The target is a BlaI/MecI/CopY family transcriptional regulator from Nocardioides, or possibly one domain of it.

Target sequence: MRQFGDLEAVVMDHLWSTGEPLTVRDVLERIDRDPPLAYTTVLTVMDNLHRKGFLTRKKTGRAFAYQPTKDRSAHTAELMHELLSGSGDSSVTLLRFLDQMSPAEVKRLKRALGD

Starting binder: QLFSAEESHEAYARLAEEFPAFDDFLEAETAAEKRRAFEALLEGIDRRAEEEGGEEWRRYRRDVVANLEPLVEQAEAEEEAAQ

Predicted complex (target, then binder):
Amino acid sequence: MRQFGDLEAVVMDHLWSTGEPLTVRDVLERIDRDPPLAYTTVLTVMDNLHRKGFLTRKKTGRAFAYQPTKDRSAHTAELMHELLSGSGDSSVTLLRFLDQMSPAEVKRLKRALGD
Amino acid sequence: QLFSAEESHEAYARLAEEFPAFDDFLEAETAAEKRRAFEALLEGIDRRAEEEGGEEWRRYRRDVVANLEPLVEQAEAEEEAAQ
Repeated sequence: MRQFGDLEAVVMDHLWSTGEPLTVRDVLERIDRDPPLAYTTVLTVMDNLHRKGFLTRKKTGRAFAYQPTKDRSAHTAELMHELLSGSGDSSVTLLRFLDQMSPAEVKRLKRALGD
Repeated sequence: QLFSAEESHEAYARLAEEFPAFDDFLEAETAAEKRRAFEALLEGIDRRAEEEGGEEWRRYRRDVVANLEPLVEQAEAEEEAAQ
């Protein structure tokens, strides 16, 4: 199972939350740290995420704007699928997961599936 | 010796404005393209150091090597592993 490093996760969270393409500068300005991160630190993370296939980019003027290849829910669903595929018996794993849900959560899920 | 975080922002904005090789570096799709653009960026910086007196531009060079060459090396390693 693949997980983001700490700064990678922060960058992805900003890109998913914003919902529009961002440049390295845009991301740098949104990350509220003291001391602030160096430009090259954010560039490195975004370049790595792009090369790993988590971001696409398009040139706008003189800079690249990056956006996630998948939205947050699609990415999360892919991770859940990978976990289930690695569990040996995905039906049993799903039943165990559902058993841990509250009755309210189960009712909401049944409604979403059965309408 | 290297740029602080605040200095880095201005320094790399200046590189983007003044050196086409930095755009080429960002646009590179292959490790070979990225290496070539990196080397061209260093050559451009070295030329400015000769023309303008070199202490500031040598600092740019050190920062570019320290921070951008690892991206080139990573791209090269990934392509090597994929073959």

Every binding outcome here comes from scoring the interface of a predicted structure, so structures and outcomes alike are computed, not measured.

Trial 1 makes two edits to the starting binder, A13->E in helix 1 and L71->M in helix 4. A13 has no consistent contact, while L71 rests against the target's T44. The variant is predicted to bind more tightly and becomes the parent, the design that subsequent edits build on. E13 forms a salt bridge with the target's R25, and the flexible M71 reaches L43 and D47 as well as T44. Either the charge pair or the broader packing could account for the gain.

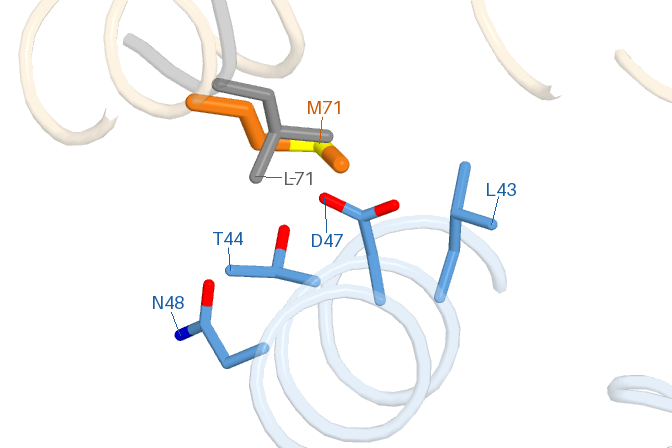
L71->M beside the target's L43, T44, D47 and N48, with the old side chain in gray, the new one in orange and target residues in blue. The close-ups each come from a single predicted structure, whose polar contacts are dashed; the text counts only contacts that most of the models share.

Trial 2 is A16->Y, at a helix 1 position that only grazes the target's loop residue R62. Predicted affinity is far lower, and the parent stays. No reliable binding pose emerges. There may be too little room for an aromatic ring here, although no contacts are available to confirm it.

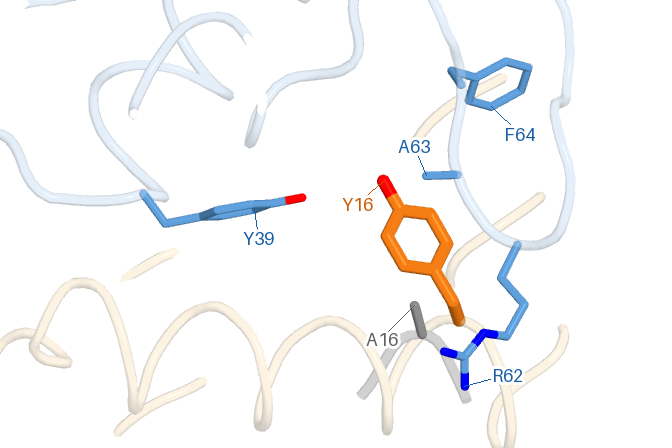
A16->Y near the target's Y39, R62, A63 and F64.

Trial 3 combines E17->H with D23->A. Both old residues make salt bridges, E17 from helix 1 to the target's R62 and D23 from helix 2 to its K59. The score is essentially unchanged, and the parent is kept. H17 still lies against R62 and hydrogen-bonds to it, while A23 makes no lasting contact. These two charge pairs seem to contribute little, perhaps because water competes for them.

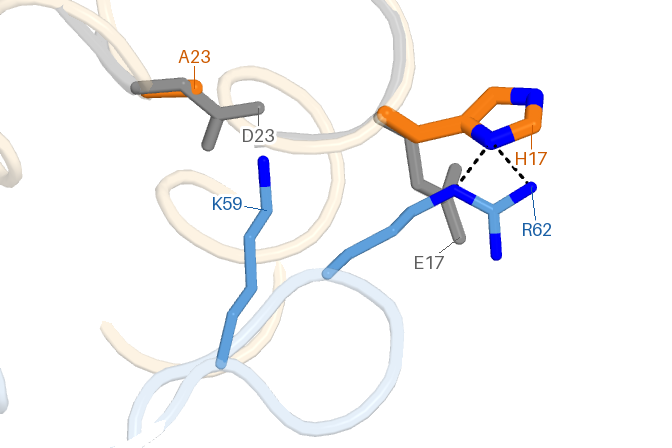
E17->H and D23->A with the target's K59 and R62.

In trial 4 the edit is Y12->R. This helix 1 tyrosine packs against Y39 and T40 on a target helix. The variant is far inferior by the score and is dropped. Its placement on the target is uncertain. Arginine probably cannot replace the flat packing surface of the ring, and it brings positive charge to a face already rich in arginine.

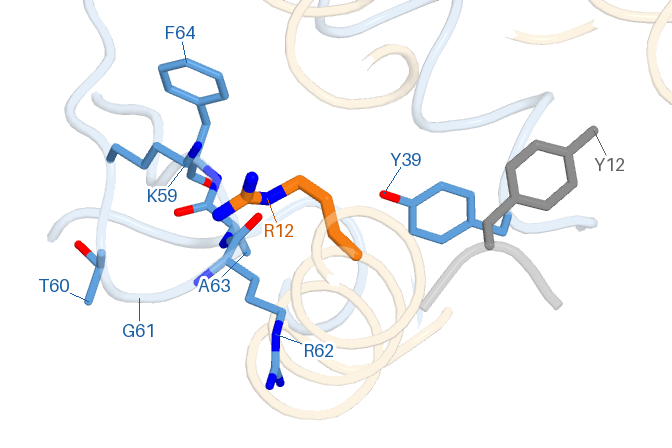
Y12->R laid onto the parent's pose, with the target's Y39 and residues K59 through F64.

Trial 5 brings together A16->V, L26->Y and L68->A. A16 brushes the target's R62, and L68 in helix 4 lightly touches T40 and L43. L26 in helix 2 sits against the target's L43 and F64 and has a backbone hydrogen bond with R57. This design is predicted to bind much more weakly, so none of the edits is kept. With no dependable pose, crowding at 16 or 26 cannot be distinguished from lost packing at 68.

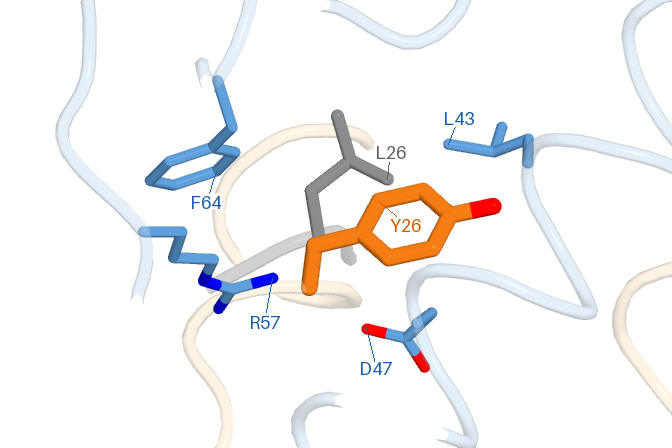
L26->Y among the target's L43, D47, R57 and F64.

Trial 6 pairs E17->G with L26->I, changing the binder's salt-bridge partner for R62 and the leucine that meets the target's L43 and F64. Predicted affinity is about level, and the parent stands. I26 preserves both packing contacts and the backbone hydrogen bond with R57, whereas G17 hardly reaches R62. An aliphatic side chain of the same size apparently serves at 26, and the salt bridge at 17 again looks dispensable.

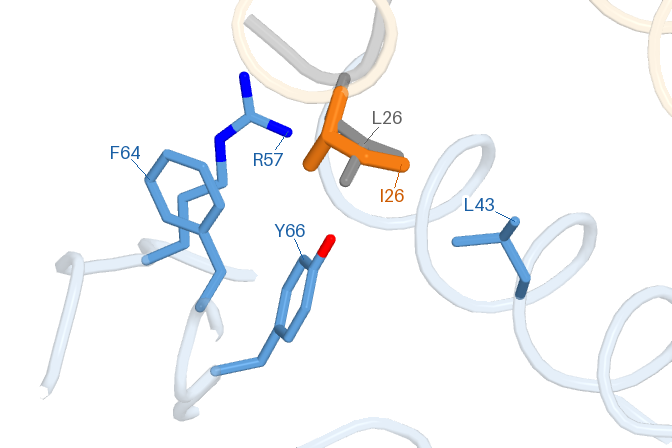
L26->I with the target's L43, R57, F64 and Y66.

Trial 7 makes E13->D, K34->L and M71->F. In the parent, E13 pairs with the target's R25, K34 in helix 3 pairs with D47, and M71 covers L43, T44 and D47. The variant is predicted to bind far more weakly and is set aside. It has no convincing pose. Aspartate shortens the reach toward R25, leucine removes the charge facing D47, and phenylalanine is stiffer than methionine; any of these could be responsible.

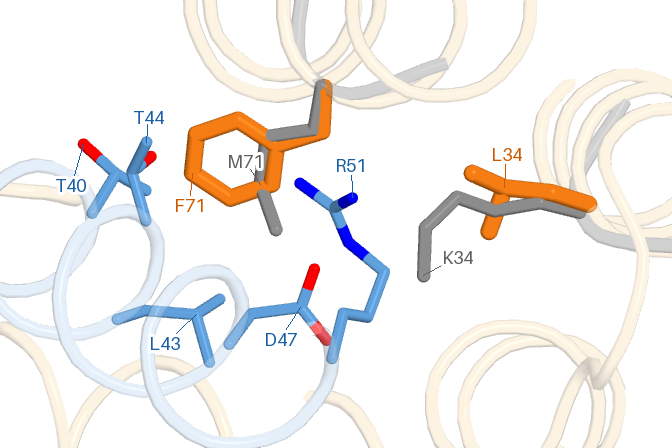
M71->F and K34->L laid onto the parent's pose, with the target's T40, L43, T44, D47 and R51.

The edits in trial 8 are Y12->Q and F22->A. Y12 lies on the target's Y39 and T40, and F22 in helix 2 just skims L43. By the score the result is much inferior, leaving the parent in place. The prediction finds no trustworthy pose. Losing the ring at 12 is a plausible cause, as in trial 4, but removing F22 may also loosen the binder's own packing.

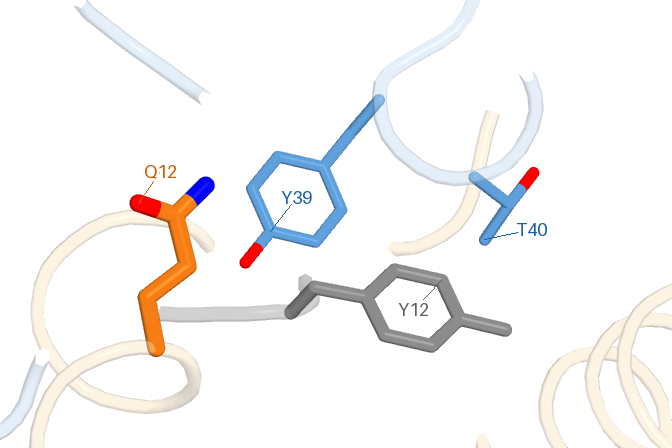
Y12->Q laid onto the parent's pose, beside the target's Y39 and T40.

Trial 9 tests H9->V in helix 1, where the parent's histidine contacts the target's L28 and Y39. Predicted affinity is higher, and this variant becomes the parent. V9 packs against R25 and Y39. Elsewhere, the binder's F22 settles against L43, and its E27 loses a salt bridge with K59. A compact nonpolar side chain probably fits better between the tyrosine ring and the arginine's hydrocarbon stem, with no polar atoms to bury.

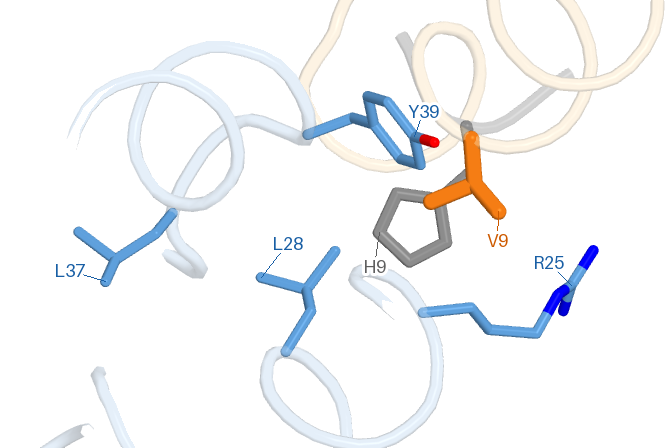
H9->V with the target's R25, L28, L37 and Y39.

Trial 10 joins A5->I to N67->L. A5 in helix 1 touches the target's loop residue P36, and N67 in helix 4 both packs against T40 and hydrogen-bonds to it. The pair is predicted to bind much more weakly and is discarded. The binder shifts, placing I5 on L28 and L67 on Y39, T40 and L43, with a backbone hydrogen bond to T40. Its E6 takes over the R25 salt bridge from E13, S8 loses its hydrogen bond to the Y39 backbone, and Y12 moves from T40 to L43. The new hydrophobic contacts apparently do not make up for the disturbed arrangement.

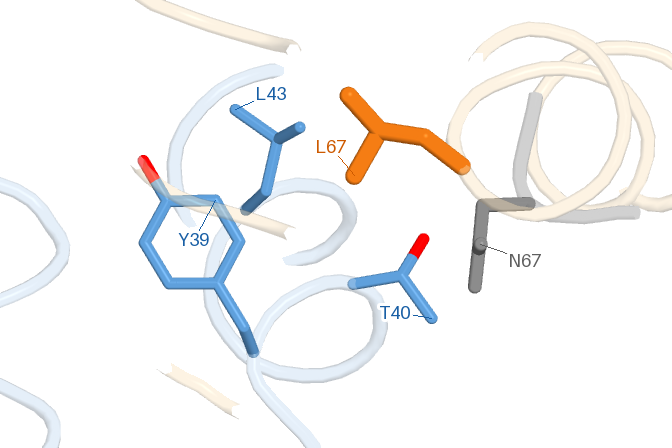
N67->L with the old binder laid onto the new pose, beside the target's Y39, T40 and L43.

Trial 11 makes A5->E and K34->L. A5 rests on the target's P36, while K34 bridges to D47 and lies near the like-charged R51. Predicted affinity falls sharply, and the parent is retained. No pose is well supported. A carboxylate may be unwelcome beside the proline, or D47 may need its positive partner, and this trial cannot separate the two.

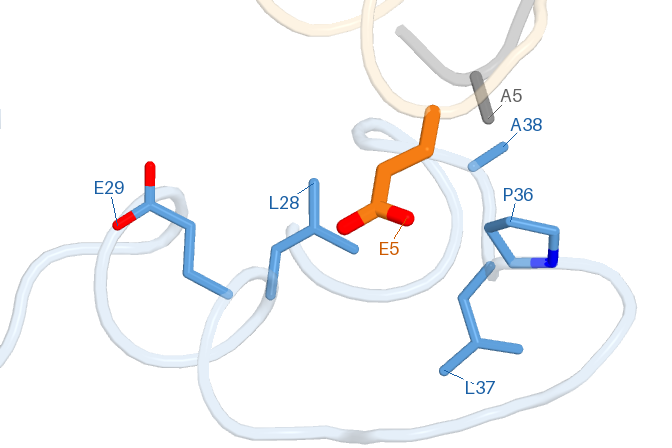
A5->E near the target's L28, E29, P36, L37 and A38.

Trial 12 couples A5->E with F22->T, replacing the residues that touch the target's P36 and L43, respectively. The design is far inferior by the score and is not carried forward. Again the binder has no clear placement. Both variants with E5 fare badly, but so do both that lose F22, and neither change has been made alone.

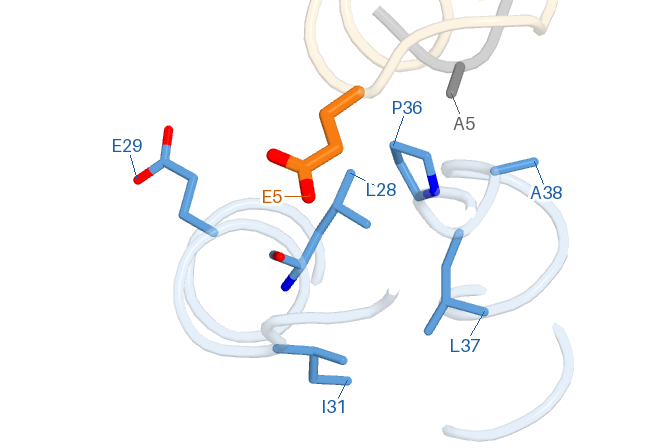
A5->E with the target's L28, E29, I31, P36, L37 and A38.

Trial 13 is L26->W, at the leucine that packs on the target's L43 and F64 and has a backbone hydrogen bond with R57. The variant is predicted to bind far more weakly, so leucine stays. W26 contacts L43 and D47, giving up F64 and the hydrogen bond. The binder's K34 and M71 both lose their contacts with D47. The large ring seems to fit poorly in a leucine-sized site and to displace its neighbors.

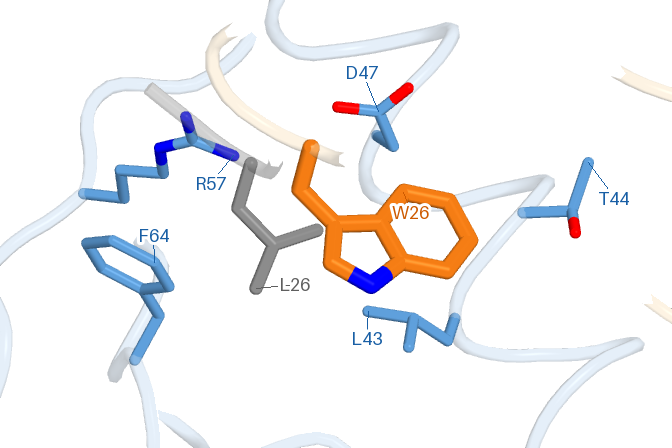
L26->W among the target's L43, T44, D47, R57 and F64.

Trial 14 makes N67->L alone, at the asparagine that packs against and hydrogen-bonds to the target's T40. Predicted affinity is much lower, and the parent is unchanged. No credible pose is found. Leucine is close to asparagine in size, which suggests that the amide's hydrogen bonding is what matters. This edit could by itself explain the loss in trial 10.

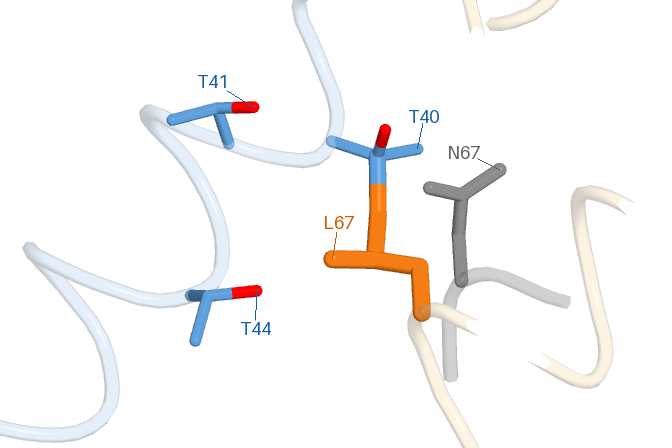
N67->L beside the target's T40, T41 and T44.

Trial 15 combines E27->L, K34->R and A75->Q. E27 in helix 2 lies against the target's F64, K34 pairs with D47 close to R51, and A75 in helix 4 has no regular contact. The variant is superior by the score and becomes the parent, carrying all three edits. L27 keeps the F64 contact with a nonpolar side chain, R34 keeps the D47 salt bridge, and Q75 reaches the target's R51. The gain comes even though R34 is near the positive R51 and R57 and the binder's F22 leaves L43. Better packing on F64 and R51 may contribute, but no single edit can be credited.

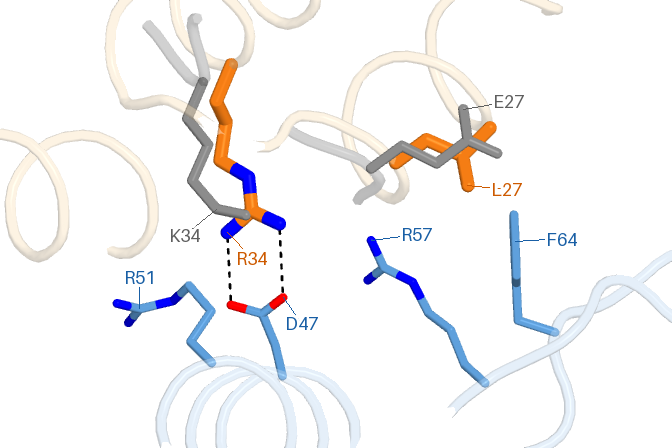
K34->R and E27->L with the target's D47, R51, R57 and F64.

In trial 16 the edits are Y12->E and N67->D. Both old residues touch the target's T40, with Y12 also packing on Y39 and N67 supplying a hydrogen bond. Predicted affinity drops steeply, so the parent remains. In a shifted pose, E12 retains only Y39, and D67 touches T40 without the hydrogen bond. The binder's F3 and S8 gain packing, but V9 leaves Y39 and the salt bridges from E17 and D23 disappear. Despite the target's many positive residues, this patch seems to prefer a ring and a neutral amide to two acids.

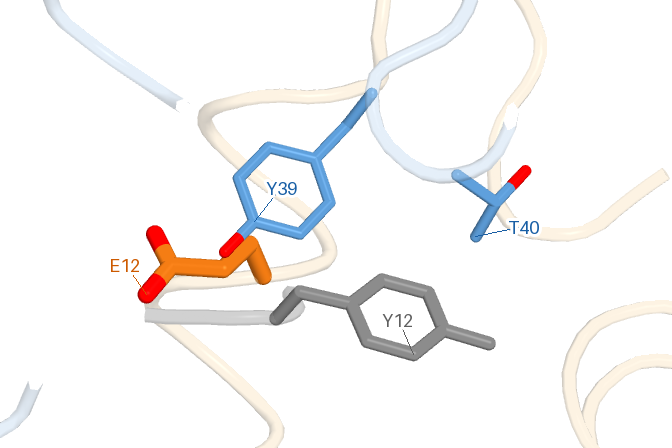
Y12->E beside the target's Y39 and T40.

Trial 17 changes helix 1 with S8->F, E13->Y and A16->G. S8 hydrogen-bonds to the backbone of the target's Y39, E13 packs and pairs with R25, and A16 grazes R62. The design is predicted to bind much more weakly and is rejected. Its pose is unresolved, so the cause is open. Phenylalanine lacks the serine's hydroxyl, tyrosine lacks the glutamate's charge, and glycine may destabilize the helix.

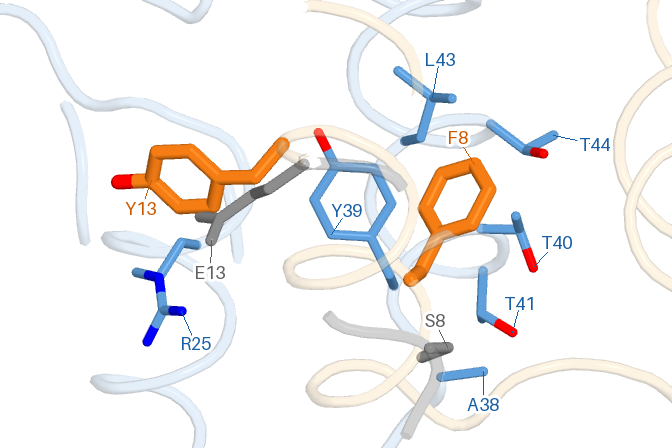
E13->Y and S8->F laid onto the parent's pose, with the target's R25, A38, Y39, T40, T41, L43 and T44.

Trial 18 pairs S8->Q with L26->K. S8 holds the backbone of the target's Y39, and L26 packs on L43 and F64 while making its backbone hydrogen bond with R57. The variant is inferior by the score, and the parent is kept. The binder moves, with Q8 touching A38 and hydrogen-bonding to the backbones of L37 and Y39. K26 abandons the leucine's contacts for a hydrogen bond to the R62 backbone. The binder's D23 replaces E17 as the partner of R62, A5 moves from P36 to L28, and V9 leaves Y39. Lost hydrophobic packing at 26 is a likely cost, though the longer Q8 may share in it.

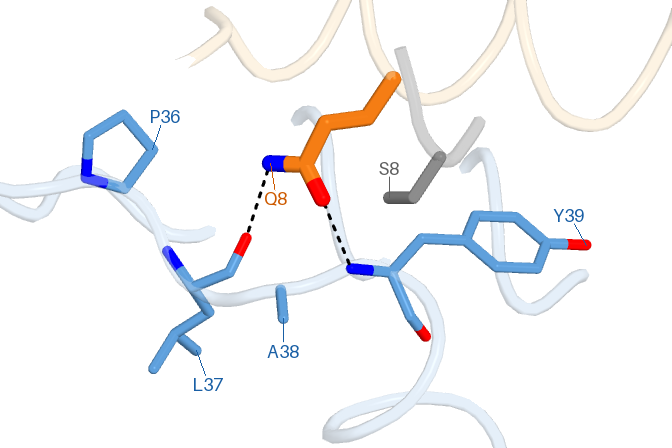
S8->Q with the target's P36, L37, A38 and Y39.

The best design overall is the one from trial 15, carrying H9->V, A13->E, E27->L, K34->R, L71->M and A75->Q. It is predicted to bind far more tightly than the starting binder, with a confidently modelled interface.

Final binder: QLFSAEESVEAYERLAEEFPAFDDFLLAETAAERRRAFEALLEGIDRRAEEEGGEEWRRYRRDVVANLEPMVEQQEAEEEAAQ

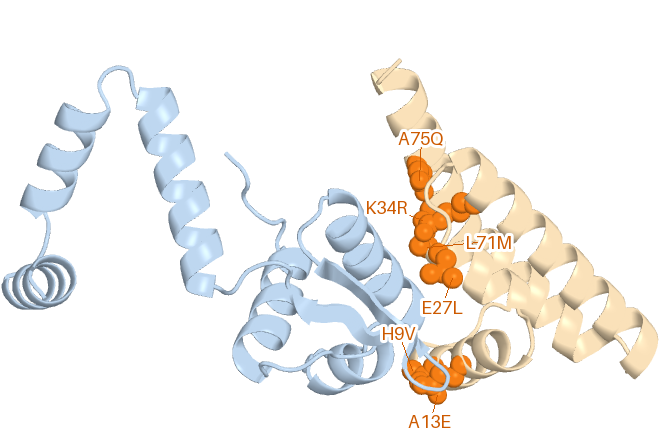
The whole final complex, with the target in pale blue, the binder in pale orange and side chains that differ from the start as orange spheres.

The predictions favor a binder that closely fits the target helix bearing Y39, T40, L43, T44 and D47. Around Y39 and T40, they favor a compact nonpolar residue at binder position 9, the tyrosine ring at 12 and a neutral hydrogen-bonding amide at 67. The target's L43 and F64 are best met by leucine or isoleucine at 26. Alanine is favored over tyrosine at 16. These preferences have the firmest support, each having been tested with a single edit.

Other preferences come from combined edits and are less certain. They include a small residue at 5 against the target's P36, serine at 8 for the Y39 backbone, glutamate at 13 for R25, leucine at 27 on F64, a positive side chain at 34 for D47, methionine at 71 across L43, T44 and D47, and glutamine at 75 against R51. The binder's Q74 hydrogen-bonds to N48 and its E78 pairs with R51, though neither is tested. The salt bridges from 17 and 23 appear optional.

The predictions argue against bulky rings at 16 or 26, charged or polar replacements for Y12, and loss of the amide at 67. More tentatively, they discourage shrinking F22 or removing the charge at 34. They favor keeping the existing pose, since every variant that shifts it has lower predicted affinity, whatever new contacts it makes.